# A nanobody against a Thiomicrospira STAS domain

The target was a STAS domain-containing protein from Thiomicrospira.

Target sequence: MSSQVTLPENLTIHHINDHFAELKQSILSENENLVFDAGQIDSIDTSGLQMLLALVENLKSREVSFNWQNVNSTLKDNALNIGLVSQLQLQ

Starting nanobody, numbered sequentially along the chain: QVQLVESGGGSVQAGGSLRLSCAASGVTSSIKLMGWFRQAPGKQREFVAAIKVGIKMTYYADSVKGRFTITRDNAKNTMYLQMDSLKPEDTAVYYCNAGSGTRPDGPWDYWGQGTQVTVSS

Structure prediction before any mutation:
């Protein structure tokens, strides 16, 4: 069995409480391959990127494999601007 | 209670596509997960796919990953299973299901009547 999470359109400080608690809780329960679908991300700020980093670092620490699908310029360019491309594994 | 109404089953040649629908009605506030199971003649019922009601998180059996796509329309309380690249091994009765569990291992409290999918070689 494998799981996929579609990240919400707005990953910004104004929406953190709406999305991230449930998203984080769901991801922490996964033990197998996880796919992040980034295709719907329309806006993201530093708070959103740091939250994604926390999720990715949790997966790494538990040795849970993950990959990205549909990475768009919104995610990649913002991650590049603050130096997180390599840590998020967006290469 | 909750009623699940399935549609979209039928017959198709191998390599073809079908789209199943499952509409939920009634008191749905306790439903956290919706999904599909299937049962071929003489075999045990097996998990196919599931989707959470809240966040867009999906689960797939390894046998269907990359070929099937589960989606949900929140406004209509309707779940869809897009089945592409169908194989004769996908021939089964497909059951819509819903439950209060947060992962595909259950619990699954409600089940539809089933819809037949037949894939010919």
């Amino acid at each position: 069995m494998s799981s996929q999470v579609t990240l919400p359109e707005n990953l910004t400080i104004h929406h953190i409480n709406d999305h991230f608690a449930e998203l984080k809780q769901s991801i922490l329960s996964e033990n197998e391959n996880l796919v992040f679908d980034a295709g719907q991300i329309d806006s993201i700020d530093t708070s959103g990127l740091q939250m994604l980093l926390a999720l990715v670092e949790n997966l790494k620490s538990r040795e849970v494999s993950f990959n990205w699908q549909n990475v768009n310029s919104t995610l990649k360019d913002n991650a590049l601007n603050i130096g997180l491309v390599s840590q998020l594994q967006l290469q | 209670q909750v009623q699940l109404v399935e549609s979209g089953g039928g017959s198709v040649q191998a390599g073809g596509s079908l789209r199943l629908s499952c509409a939920a009605s009634g008191v749905t506030s306790s439903i956290k997960l919706m999904g599909w199971f299937r049962q071929a003649p003489g075999k045990q019922r097996e998990f196919v796919a599931a989707i959470k009601v809240g966040i867009k998180m999906t689960y797939y059996a390894d046998s269907v990953k990359g070929r099937f796509t589960i989606t949900r329309d929140n406004a209509k309380n309707t779940m869809y299973l897009q089945m592409d690249s169908l194989k004769p091994e996908d021939t089964a009765v497909y059951y819509c299901n819903a439950g209060s569990g947060t992962r595909p291992d259950g619990p699954w409290d409600y089940w539809g009547q089933g819809t037949q999918v037949t894939v010919s070689s």

All structures and binding outcomes here were predicted by computer, and none was measured.

## The CDR2 loop

The first candidate carried K56→F in the nanobody's CDR2, and predicted binding was weaker. The lysine had paired backbones with target T6, packed against it, and hydrogen-bonded to target Q40. A phenyl ring cannot make that bond to Q40, which may have mattered, but the new complex was too uncertain to inspect. The starting design remained the template, the best so far.

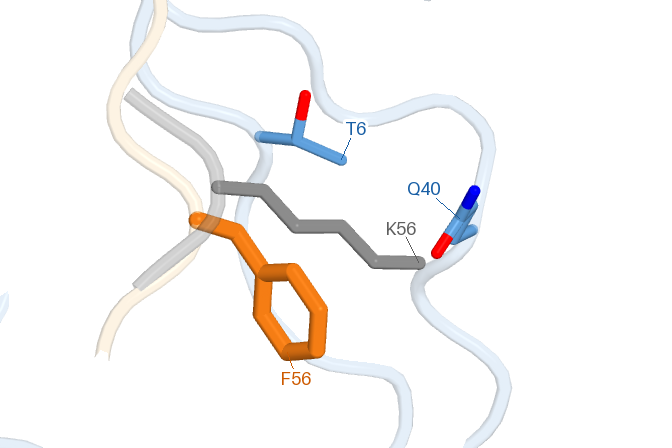
K56→F is shown near target T6 and Q40, with the old side chain gray, the new one orange and target residues blue. These views use one predicted model apiece and draw its polar contacts as dashes; the description keeps to bonds found in a majority of the models.

Next came G54→R + K56→P, which left predicted binding about the same. Where glycine had hardly reached target E22, arginine packed against it and formed a salt bridge. Proline kept the contacts with target T6 but dropped Q40, and binder I55 lost its backbone hydrogen bond to E22. Gain and loss may have cancelled, and the template stayed.

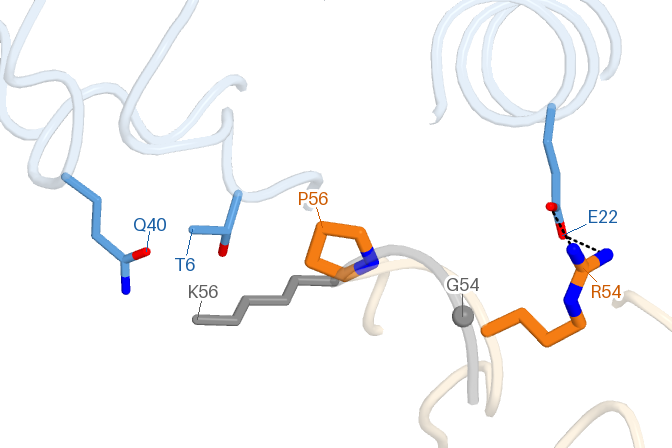
G54→R + K56→P is shown with target T6, E22 and Q40.

With Y59→K, the nanobody was far less likely to bind, by the model. The tyrosine had lain against target M1, S3 and E30, and hydrogen-bonded to E30. The candidate had no reliable placement. Lysine might seem a good partner for glutamate, but a flexible chain probably could not replace the ring's broad packing surface.

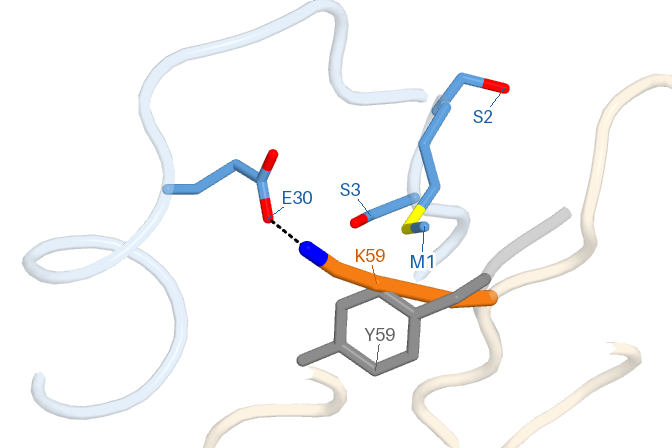
Y59→K is shown beside target M1, S2, S3 and E30.

## CDR3 and its CDR2 neighbours

In CDR3, T102→L + G106→E made predicted binding stronger. Threonine had made no lasting contact, whereas the longer leucine packed against Q25 on the target's helix. Position 106 had no steady partner before or after, and binder D62 lost its hydrogen bond to the backbone of target M1. The added packing was a plausible cause, though the replacements were not separated. Both entered the template.

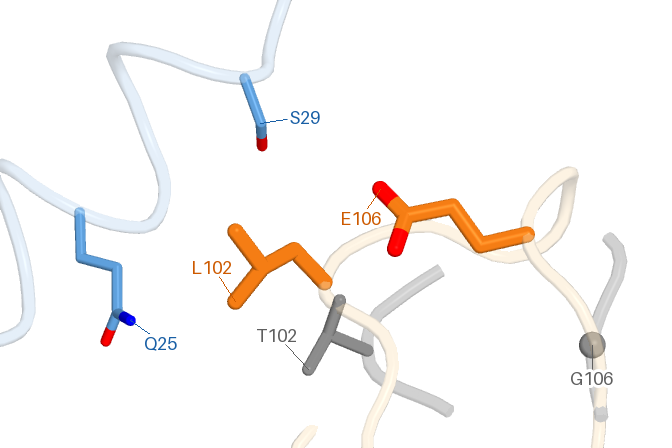
T102→L + G106→E is shown with target Q25 and S29.

Y59→T + R103→F was heavily disfavored by the calculation. It removed the tyrosine ring from target M1, S3 and E30, along with an arginine that had packed on target S29 and formed a salt bridge with E30. The model could not settle on a complex. Threonine is small and phenylalanine uncharged, so either loss could have been responsible.

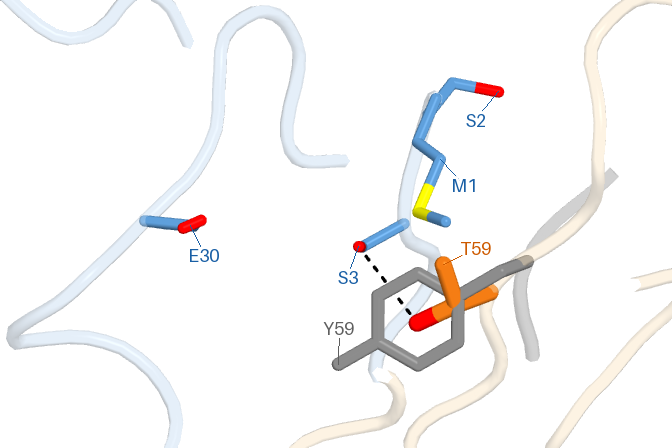
Y59→T is shown among target M1, S2, S3 and E30.

The single replacement P104→A was predicted to be very harmful. This CDR3 proline had rested against target M1, and without it no dependable binding geometry emerged. Alanine offers less nonpolar surface and lets the backbone move more, and either might have loosened the loop.

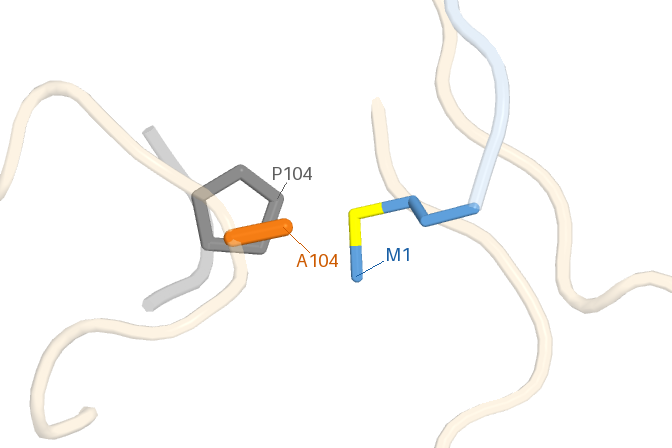
P104→A is shown next to target M1.

Back in CDR2, I55→V + K56→L was inferior by the score. Valine still packed on target E22 and L23, but the backbone hydrogen bond from position 55 to E22 was gone. Leucine preserved the contacts with target T6 and had no polar tip for Q40. The cost seemed to lie in hydrogen bonding, though it could not be assigned to one replacement.

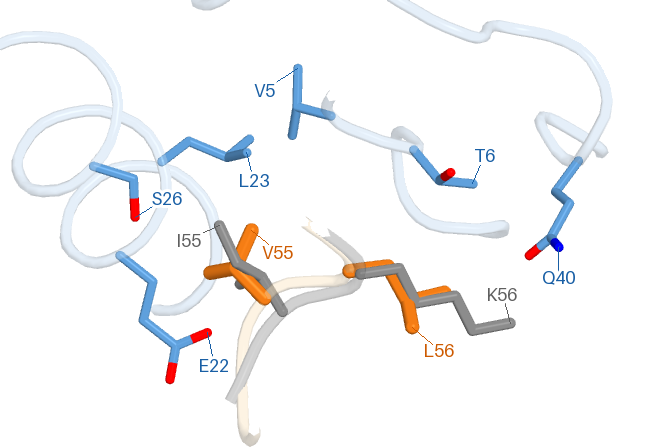
I55→V + K56→L is shown with target T6, E22, L23, Q40 and nearby residues.

For K56→L + M57→T, predicted binding was much weaker. Besides giving up the lysine that reached target Q40, this candidate shortened a methionine that had packed between target V5 and E30. It could not be placed with confidence. Since the previous candidate had held its position with L56, suspicion fell on the short, branched threonine.

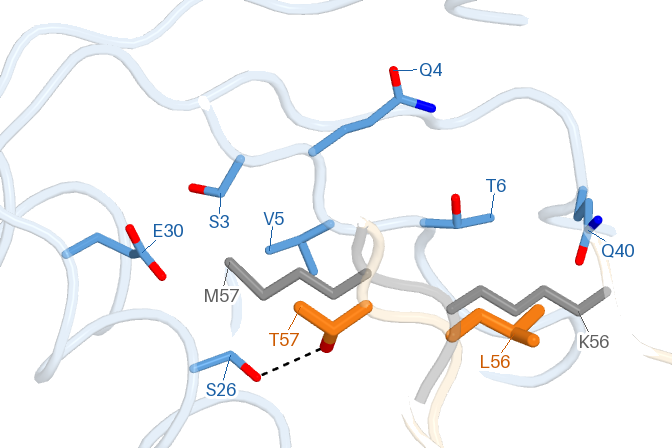
K56→L + M57→T is shown with target V5, T6, E30, Q40 and their neighbours.

P104→I left the nanobody far less likely to bind, by the model, and again no trustworthy complex appeared. Isoleucine had ample nonpolar surface to offer target M1, yet it fared poorly, as alanine had. That suggested the proline mattered for its ring shape or its restraint of the CDR3 backbone.

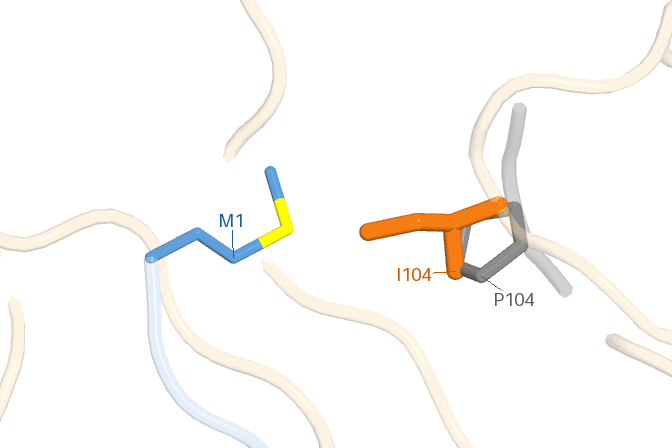
P104→I is shown beside target M1.

## The middle of CDR2 and the CDR3 tip

On its own, K56→I was predicted to be harmful. Isoleucine retained both the backbone pairing and the packing with target T6, and only the hydrogen bond to target Q40 disappeared. This was the clearest sign that the lysine's polar tip contributed something a hydrocarbon could not.

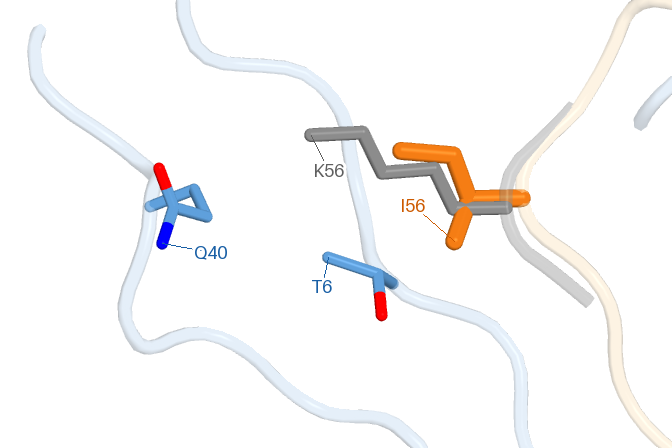
K56→I is shown with target T6 and Q40.

The calculation also disfavored K56→L + L102→T. Leucine at 56 again held target T6 without reaching Q40, while the return to threonine at 102 gave up the packing on target Q25. Both losses fitted the earlier results, but their shares were unknown. The template kept K56 and L102.

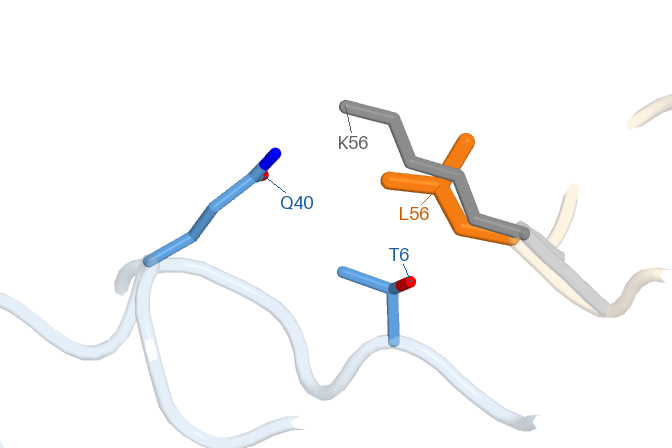
K56→L is shown near target T6 and Q40.

V53→T proved superior by the score and was carried into the template. Neither valine nor the similarly sized, more polar threonine made steady contact with the target from this CDR2 position. The contacts therefore did not explain the gain.

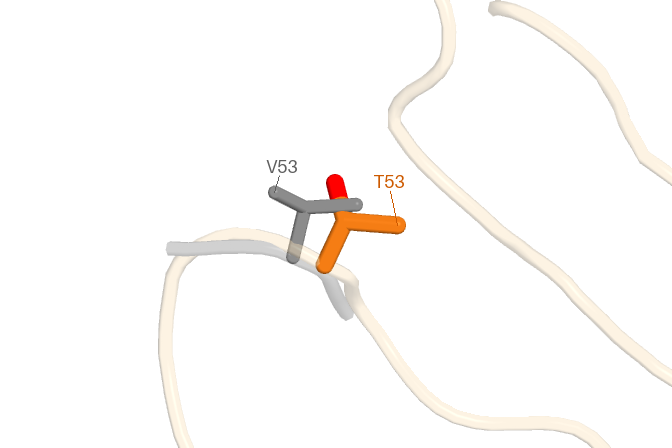
V53→T is shown, with no target residue close enough to be drawn.

With M57→L + R103→G, predicted binding became far weaker. Branched leucine replaced the flexible methionine that had lain against target V5 and E30. Glycine removed the side chain that had packed on target S29 and paired with the charge of E30. No convincing arrangement was found, and either replacement could have been the cause.

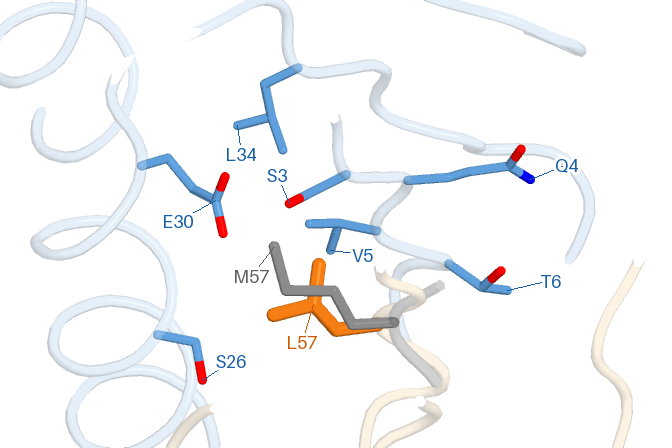
M57→L is shown with target V5, S26, E30 and surrounding residues.

Tested alone, R103→K was predicted to be very harmful. Lysine still packed on target S29 and hydrogen-bonded to its backbone, and binder M57 gained packing on target S26, but the salt bridge to target E30 was lost. Positive charge was apparently not enough. Arginine's longer reach and broad guanidinium group probably suited that glutamate better.

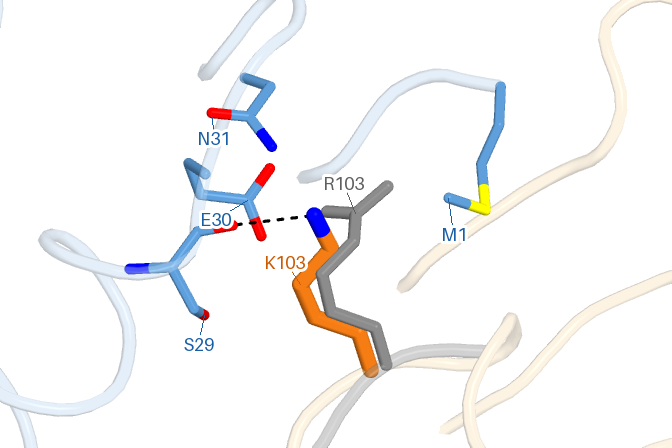
R103→K is shown with target M1, S29, E30 and N31.

## Around the target's helix and first strand

G54→R + Y59→F made the nanobody more likely to bind, by the model. Arginine packed on target E22, which glycine had only grazed, and this time it was binder K52 that gained a salt bridge to E22. Phenylalanine gave up the hydrogen bond to target E30 but kept the packing on M1 and S3, suggesting that the ring mattered more than its hydroxyl. Neither replacement could take sole credit, and both joined the template.

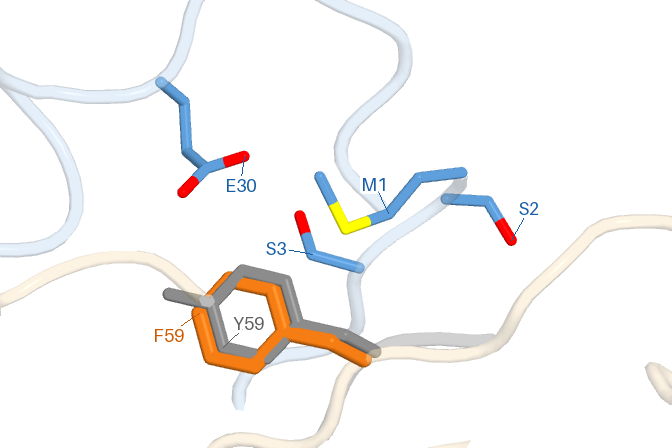
Y59→F is shown with target M1, S2, S3 and E30.

T58→S + R103→K was far inferior by the score. In CDR2, serine maintained the backbone pairing with target Q4. Lysine hydrogen-bonded to the backbone of target S29 but lost the arginine's packing there, its salt bridge to E30 and its hydrogen bond to N31. Binder M57 also came off E30. Given its earlier result alone, R103→K was the likelier cause.

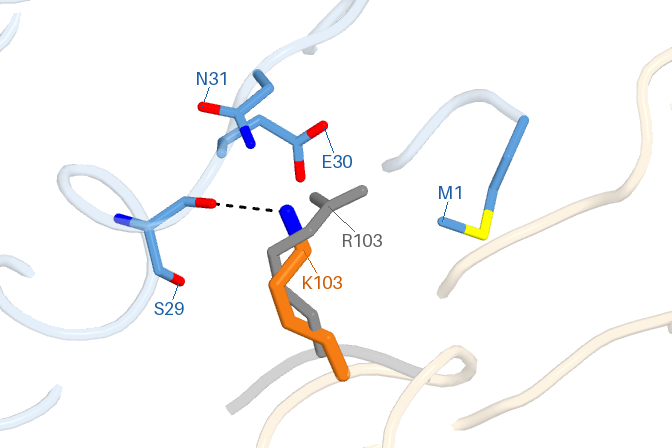
R103→K is shown in this candidate beside target M1, S29, E30 and N31.

Predicted binding was weaker for T58→G + L102→Y. Glycine still paired backbones with target Q4, and tyrosine packed on target Q25 as leucine had, so the contacts gave no clear reason. Glycine may have made the paired strand too flexible, or the larger ring may have fitted less well.

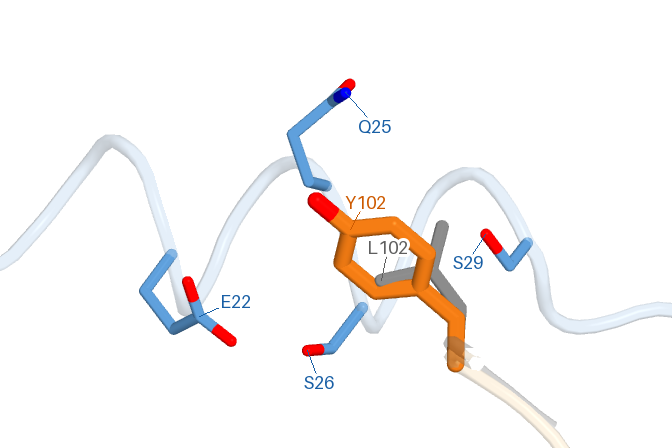
L102→Y is shown with target E22, Q25, S26 and S29.

The calculation strongly disfavored K52→T + M57→H. The short threonine scarcely reached target E22, so the salt bridge vanished. Histidine kept packing on target V5 and S26 and added packing and a hydrogen bond at S3, but left E30. Binder K56 also lost its bond to target Q40, and binder R103 its bond to target N31. The new contacts apparently could not offset these scattered losses.

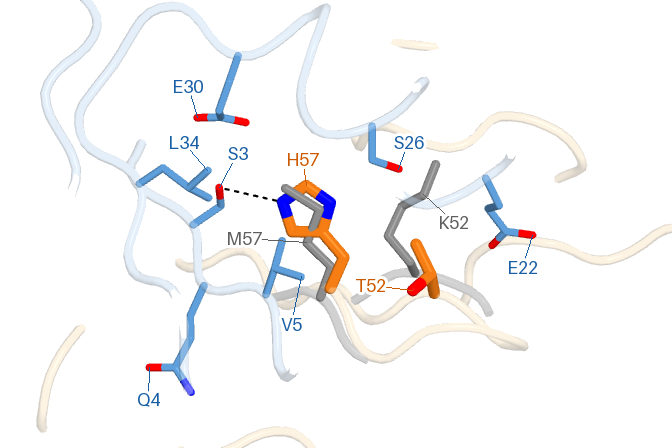
K52→T + M57→H is shown with target S3, V5, E22, S26, E30 and nearby residues.

R54→Y was predicted to be very harmful. Tyrosine still packed on target E22, and binder L102 gained contact with target S29, but the salt bridge from binder K52 to E22 disappeared. A bulky neutral ring may have disturbed that pairing, while also removing positive charge beside the glutamate. The template kept R54.

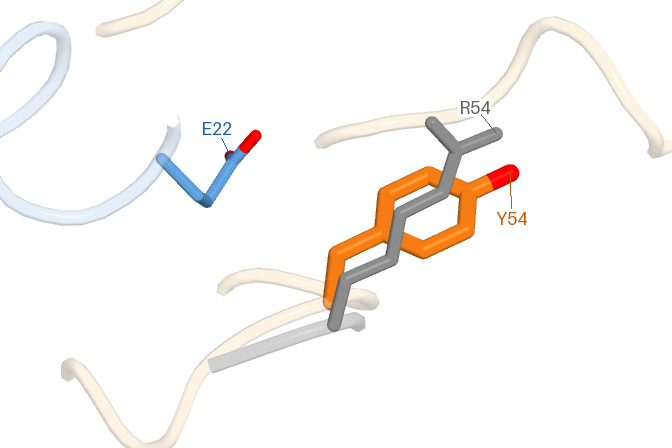
R54→Y is shown next to target E22.

## The whole interface

The best design carried V53→T + G54→R + Y59→F + T102→L + G106→E. Its predicted binding was much stronger than that of the starting nanobody, and its modelled interface was moderately confident.

Final sequence: QVQLVESGGGSVQAGGSLRLSCAASGVTSSIKLMGWFRQAPGKQREFVAAIKTRIKMTFYADSVKGRFTITRDNAKNTMYLQMDSLKPEDTAVYYCNAGSGLRPDEPWDYWGQGTQVTVSS

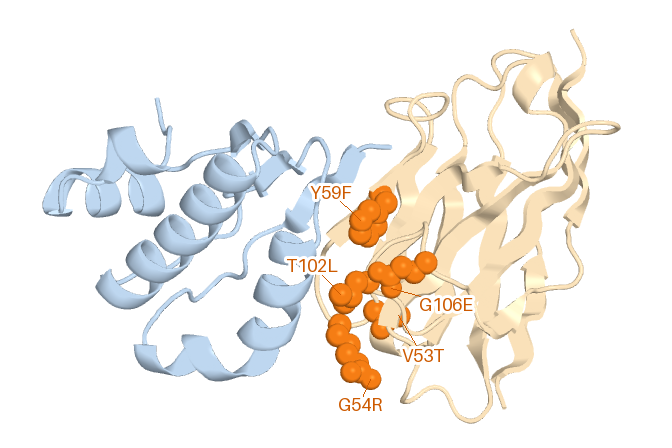
The final complex is shown with the target pale blue, the binder pale orange and the side chains that differ from the start as orange spheres.

Along the target's first strand, the predictions favored backbone pairing of binder K56, T58 and Y60 with target T6, Q4 and S2. They preferred lysine at 56, reaching target Q40, and flexible methionine at 57, against target V5, S26 and E30, although M57 was only ever replaced in pairs. Around target M1 they favored an aromatic ring at 59 and proline at 104, supported by the binder's framework residue F47.

On the target's helix and the loop after it, they favored positive side chains near the glutamates: binder K52 and R54 at E22, and specifically arginine at 103 for E30. Binder I55 and L102 supplied nonpolar packing on target L23 and Q25. T53 was favored without a visible reason, and E106 was never tested alone.

The predictions argued against hydrophobic replacements for K56, nonaromatic residues at 59, tyrosine at 54, and giving up P104 or R103, even when lysine preserved the latter's charge.